# Side-chain substitutions in a minibinder against a Bradyrhizobium LprI-domain protein

The target is a lysozyme inhibitor LprI N-terminal domain-containing protein from Bradyrhizobium, possibly one domain of it.

Target sequence: MKWMLVVLVGGISPVNTDLVFDKFSDCLSAEEQMRQHYADAFDAWDRTAAARIDRRSDYKKARDIEAKRLLSNVGTCVPHGGGDSLPVTAPQQQPSAPASQQPAATPSPQPTPRP

Starting binder sequence: EMYFYKYYTKDEKEFMREMEKLMFKVVLKSSLEDIYEYLSLRIQFASAKKEGDDKKAKRIMKRIKRLVDRLQ

Predicted starting complex, target first:
Amino acid sequence: MKWMLVVLVGGISPVNTDLVFDKFSDCLSAEEQMRQHYADAFDAWDRTAAARIDRRSDYKKARDIEAKRLLSNVGTCVPHGGGDSLPVTAPQQQPSAPASQQPAATPSPQPTPRP
Amino acid sequence: EMYFYKYYTKDEKEFMREMEKLMFKVVLKSSLEDIYEYLSLRIQFASAKKEGDDKKAKRIMKRIKRLVDRLQ
């Protein structure tokens, strides 16, 4: 079973990226990397724009609007090559193991020392 | 809808949306320099449209299309 990264341009227009992955997790990672690549380019622009065009506030406003619009394009992963007729053995269960610290202030239940 | 889009024609909005669709197909394999150039051109286009410089805006659209097509 394969997974294809699809991007919702403007939040509504699906675009097939033709990027196909064997694992769902790889497809999700690719979506995150796509956002990171744009973010890295905006960061590079901010460093150079601050040095070259900071007297033109229109460029900064345009940059902010373009970044907001590009970040609103949401990627999703869809089954590729036959729809979703293949139930995967994906782990549905969140790990219930408490990785976070629990504020377990209550001691373990014990019979009261004074009955 | 977006702040600068009020300066765009309908055709320019559709062009930018189409370029963005094509760019999403290649962004993962594109260099930082190429993605930077793409974003810089879109920013310059927005500024040109706000200034009413349609001649510059048309040149920028051609540069965007040439870049995006090259990255395919």

All structures and substitution effects described here are computed predictions, not measurements.

## 1. Tyrosine in place of Arg42

Against the starting binder, our first reference, tyrosine in place of Arg42 is predicted to lose on binding. The arginine, in helix 3, forms a salt bridge with target Glu66, although it lies near the like-charged target Arg69. Tyrosine touches Glu66 and hydrogen-bonds to Arg69, but offers no positive charge. The salt bridge probably outweighs the repulsion, though contacts elsewhere also disappear. Arg42 stays.

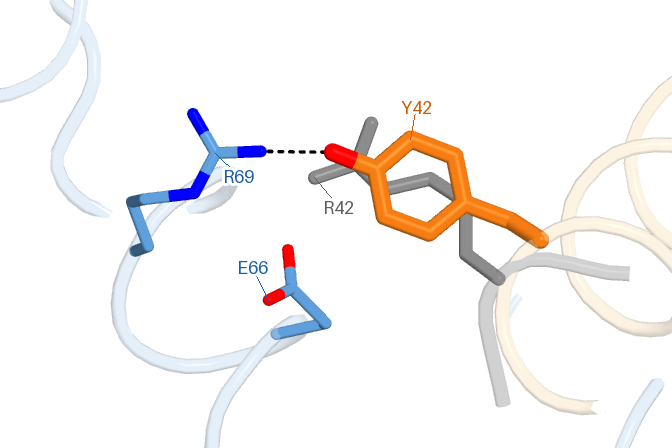
Tyrosine (orange) in place of binder Arg42 (gray), with target Glu66 and Arg69 (blue). Dashes in these pictures mark polar contacts in a single prediction; the text goes by what most predictions agree on, which may be fewer bonds.

## 2. Isoleucine in place of Leu39

With isoleucine in place of Leu39, predicted affinity increases. Both isomers reach from helix 3 to target Tyr38, Ala41 and Phe42, so their partners do not explain the gain. Isoleucine branches at the beta carbon, closer to the backbone, and that shape may suit this hydrophobic patch. This candidate becomes the reference.

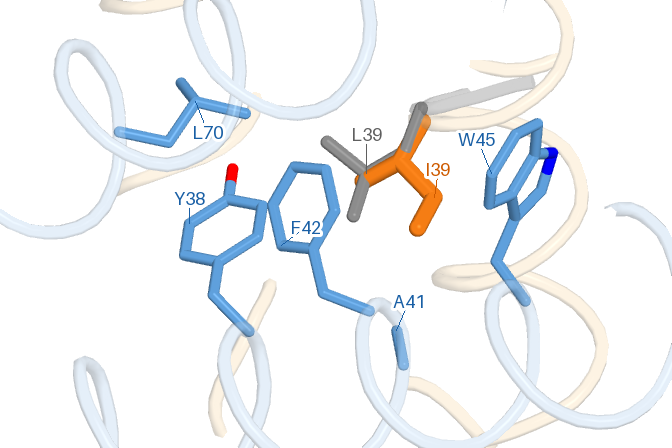
Isoleucine in place of binder Leu39, with target Tyr38, Ala41 and Phe42.

## 3. Leucine in place of Tyr5

Carrying leucine in place of Tyr5, the binder is expected to bind as before. The tyrosine, in helix 1, lies against target Arg69 and hydrogen-bonds to it, whereas leucine only grazes it. Those interactions appear to add little. The reference is unchanged.

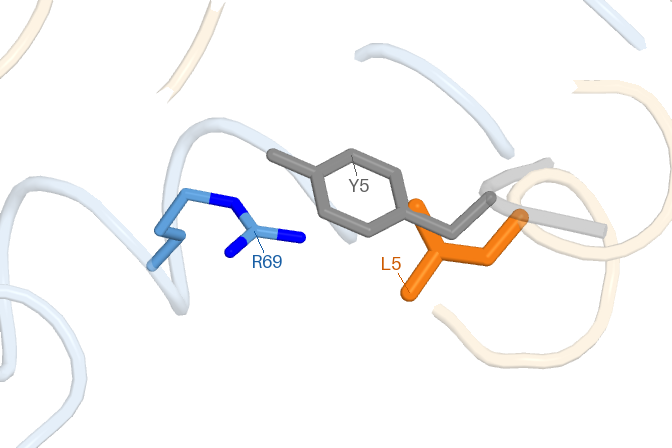
Leucine in place of binder Tyr5, with target Arg69.

## 4. Aspartate in place of Glu1, valine in place of Ser47

Introduced together, aspartate in place of Glu1 and valine in place of Ser47 are a predicted improvement for binding. At the binder's N-terminus, Glu1 has no lasting partner, while aspartate forms a salt bridge with target Arg69. In helix 3, valine keeps serine's contact with target Tyr59, offering it more nonpolar surface, and also reaches target Asp58.

Binder Glu20 meanwhile gains a hydrogen bond to target Asn73 and stops resting against Arg69. Either substitution could be responsible for the gain, and both enter the reference.

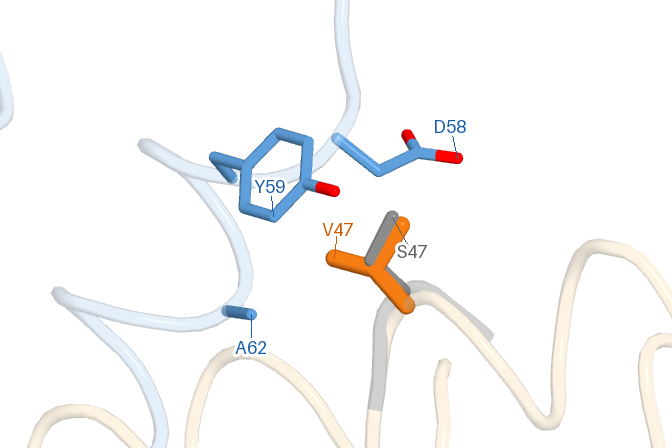
Valine in place of binder Ser47, with target Asp58, Tyr59 and Ala62.

## 5. Valine in place of Tyr5

With valine in place of Tyr5, the modelled complex is about equally stable. Like leucine, valine scarcely reaches target Arg69 and cannot replace tyrosine's hydrogen bond, again suggesting that this contact is dispensable. The reference keeps Tyr5.

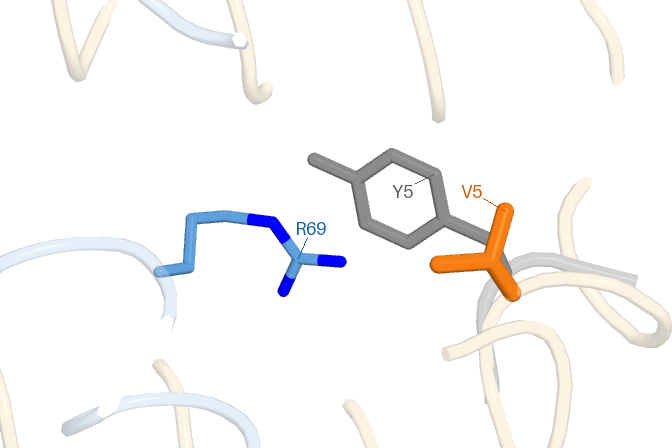
Valine in place of binder Tyr5, with target Arg69.

## 6. Phenylalanine in place of Tyr5

The candidate with phenylalanine in place of Tyr5 is predicted to bind about as well as the reference. Its ring still lies against target Arg69, and only the hydroxyl and its hydrogen bond go. Such a bond may be worth little because water can satisfy the same groups. Tyr5 stays.

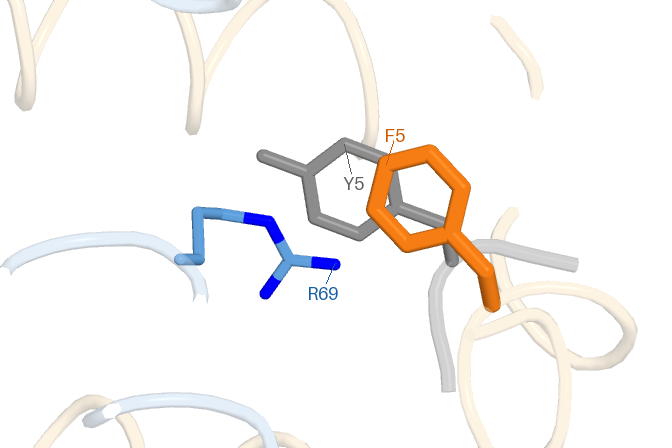
Phenylalanine in place of binder Tyr5, with target Arg69.

## 7. Phenylalanine in place of Tyr36

Against the reference, phenylalanine in place of Tyr36 is a predicted tie on binding. Either ring extends from helix 3 to target Ala44 and Trp45, but only tyrosine hydrogen-bonds to target Thr48. This hydroxyl also seems optional. The substitution is not carried forward.

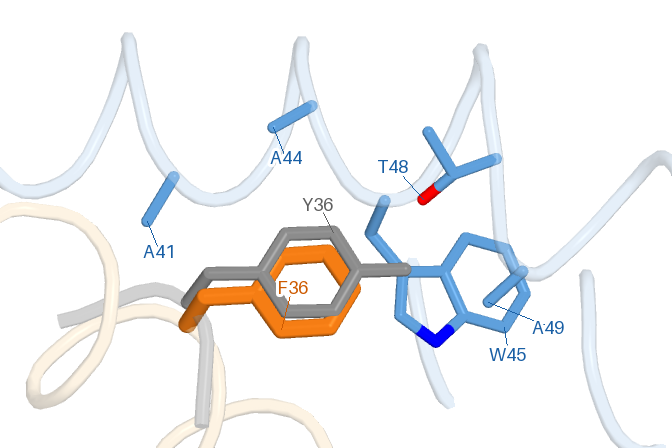
Phenylalanine in place of binder Tyr36, with target Ala44, Trp45 and Thr48.

## 8. Arginine in place of Lys21

With arginine in place of Lys21, affinity is expected to hold steady. Both side chains lean from helix 2 onto target Val15. Each has a positive tip on a long aliphatic stem, which plausibly makes them interchangeable here. Lys21 stays.

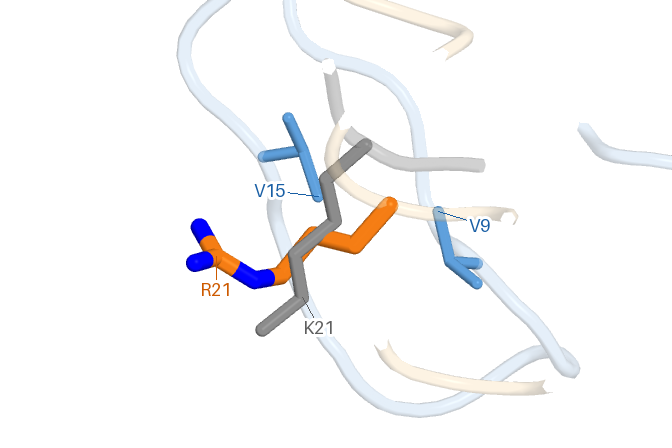
Arginine in place of binder Lys21, with target Val9 and Val15.

## 9. Alanine in place of Phe24

Given alanine in place of Phe24, the binder is predicted to bind more readily. The phenylalanine, in helix 2, contacts target Val7, Val9, Met34, Tyr38 and Asn73, while alanine reaches only Val7.

Its neighbours, however, gain contacts: binder Glu20 with target Arg69, binder Lys21 with target Val9, and binder Lys25 with target Val15, although Lys25 loses a salt bridge to target Asp18. One reading is that the ring crowds the site and alanine lets the helix settle better. Touching many residues need not mean fitting well. This candidate becomes the reference.

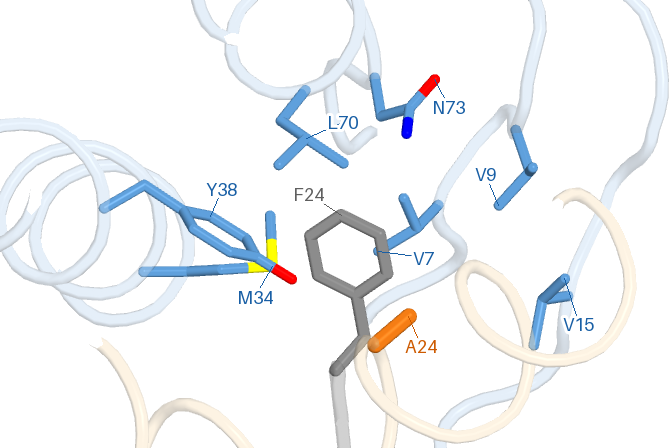
Alanine in place of binder Phe24, with target Val7, Val9, Met34, Tyr38 and Asn73.

## 10. Phenylalanine in place of Tyr36, alongside Ala24

Introduced into the Ala24 reference, phenylalanine in place of Tyr36 is computed to be neutral for binding. Again the ring keeps target Ala44 and Trp45 and gives up the hydrogen bond to target Thr48. The tolerance thus holds in both backgrounds, and Tyr36 stays.

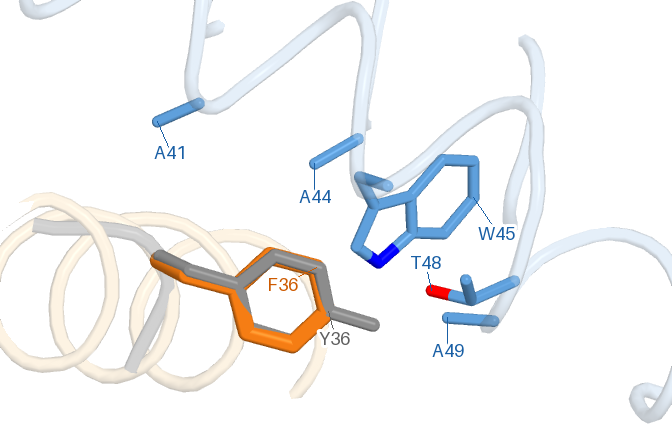
Phenylalanine in place of binder Tyr36, with target Ala44, Trp45 and Thr48.

## 11. Threonine in place of Ile39

With threonine in place of Ile39, the complex is predicted to be about as stable as before. Isoleucine here contacts target Tyr38, Ala41, Phe42 and Trp45. The smaller, more polar threonine keeps Tyr38 and Phe42, while binder Ile43 picks up target Phe42 and Tyr59, perhaps compensating. Threonine is also beta-branched, which fits the idea that shape near the backbone matters here. Ile39 stays.

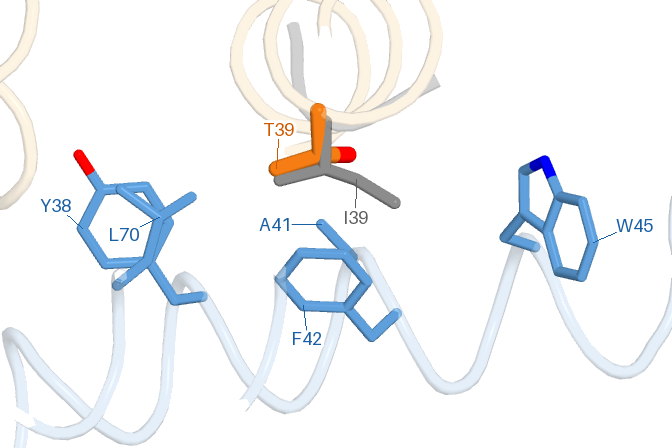
Threonine in place of binder Ile39, with target Tyr38, Ala41, Phe42 and Trp45.

## 12. Valine in place of Tyr36

The candidate with valine in place of Tyr36 is expected to bind about equally well. Valine gives up target Ala44, Trp45 and Thr48 and meets target Ala41 instead. Even the ring therefore appears replaceable by a smaller nonpolar group. The reference is unchanged.

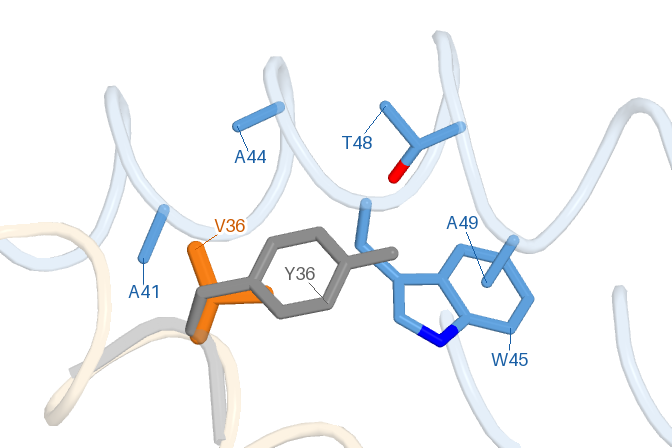
Valine in place of binder Tyr36, with target Ala41, Ala44, Trp45 and Thr48.

## 13. Phenylalanine in place of Glu20

Against the reference, phenylalanine in place of Glu20 loses on predicted binding. The glutamate, in helix 2, touches target Val9, Arg69 and Leu70 and hydrogen-bonds to target Asn73. Phenylalanine spreads across target Val7, Val9, Tyr38, Leu70 and Asn73, but loses that bond and the Arg69 contact. Binder Val27 also loses its backbone hydrogen bond to target His37. Extra hydrophobic contact apparently cannot replace an acidic group beside Arg69, and Glu20 stays.

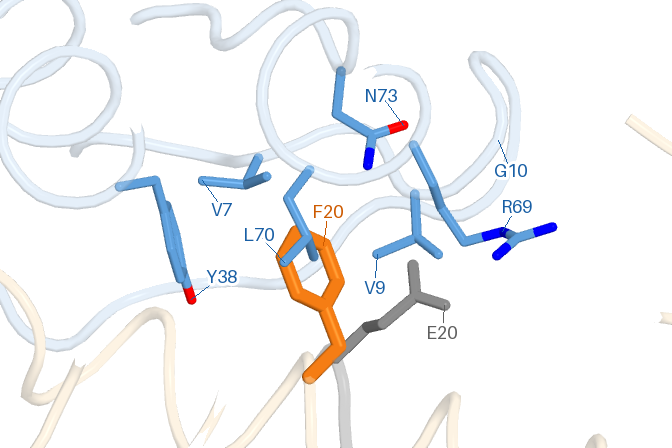
Phenylalanine in place of binder Glu20, with target Val7, Val9, Tyr38, Arg69, Leu70 and Asn73.

## 14. Valine in place of Leu28

With valine in place of Leu28, computed affinity stays about level. The leucine, in helix 2, nestles among target Leu19, Ala30, Gln33 and Met34. The shorter valine keeps Leu19 and Met34 and gains a backbone hydrogen bond to target His37, possibly an even trade. Binder Glu20 loses its hydrogen bond to target Asn73, suggesting that this bond alone is not decisive. Leu28 stays.

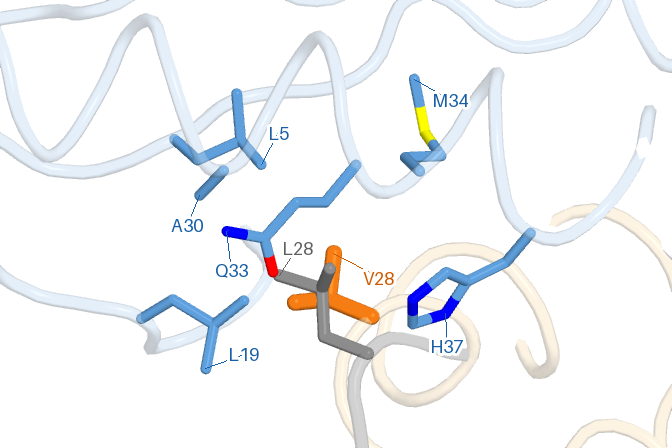
Valine in place of binder Leu28, with target Leu19, Ala30, Gln33, Met34 and His37.

## 15. Lysine in place of Tyr38, arginine in place of Lys50

Carrying lysine in place of its own Tyr38 and arginine in place of Lys50, both in helix 3, the binder is predicted to bind less readily. Binder Tyr38 rests against target Tyr38, whereas lysine finds no consistent partner. Arginine keeps Lys50's salt bridge to target Asp58 but not its close packing.

Binder Ile39 also loses target Tyr38 and Trp45, and binder Tyr5 loses its hydrogen bond to target Arg69. Disturbed packing on the aromatic patch is a plausible cause, but neither substitution is tested alone. Neither is kept.

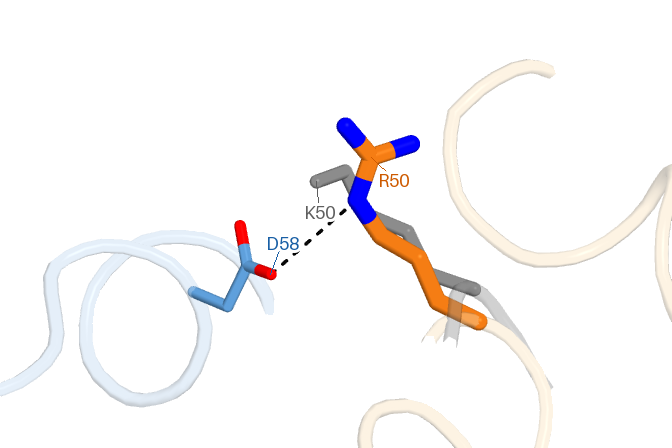
Arginine in place of binder Lys50, with target Asp58.

## 16. Alanine in place of Glu20

Introduced into the reference, alanine in place of Glu20 is a predicted setback for binding. Alanine merely brushes target Val9 and gives up target Arg69, Leu70 and Asn73. A new salt bridge from binder Asp1 to target Lys68 does not make up the difference. Since both large and small nonpolar replacements fare worse, glutamate's charge and polarity probably matter. Glu20 stays.

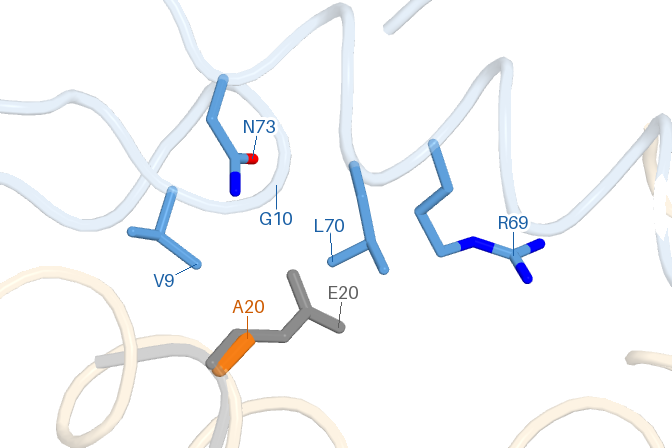
Alanine in place of binder Glu20, with target Val9, Arg69, Leu70 and Asn73.

## What the predictions favor

The best design overall is candidate 9: DMYFYKYYTKDEKEFMREMEKLMAKVVLKSSLEDIYEYISLRIQFAVAKKEGDDKKAKRIMKRIKRLVDRLQ

It carries Asp1, Ala24, Ile39 and Val47. Its interface is confidently modelled, and it is predicted to bind far better than the start.

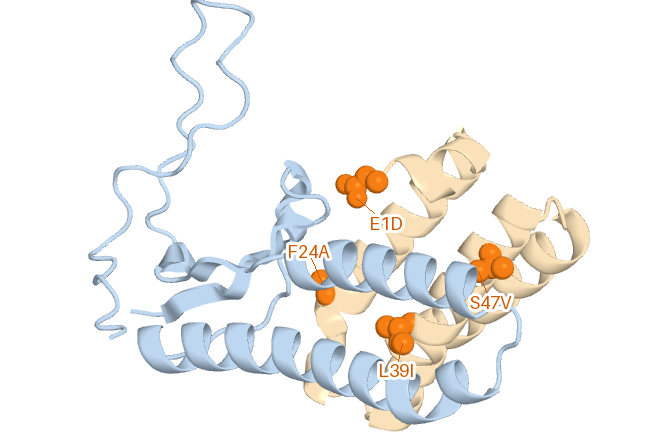
The whole final complex, with the target pale blue, the binder pale orange and side chains that differ from the start as orange spheres.

Binder helices 2 and 3 carry most of the interface. On helix 2, the predictions favor glutamate at position 20, beside target Arg69 and Asn73, and a small side chain at 24. Nonpolar residues at 27 and 28 cover target Met34, with leucine or valine serving at 28.

On helix 3, they favor a beta-branched residue at 39 against target Tyr38 and Phe42, and arginine at 42 opposite target Glu66. Valine at 47 is supported only together with Asp1, whose salt bridge does not persist in the final model. Keeping binder Tyr38 and Lys50 is likewise supported only as a pair. Binder Tyr3, Phe4, Val27, Leu32, Ile35 and Ile43 also line the interface, but their preferences are untested.

Binder positions 5, 21 and 36 tolerate every substitution tried. The predictions argue against a nonpolar residue at 20, a bulky ring at 24, leucine at 39, tyrosine at 42, and lysine at 38 combined with arginine at 50.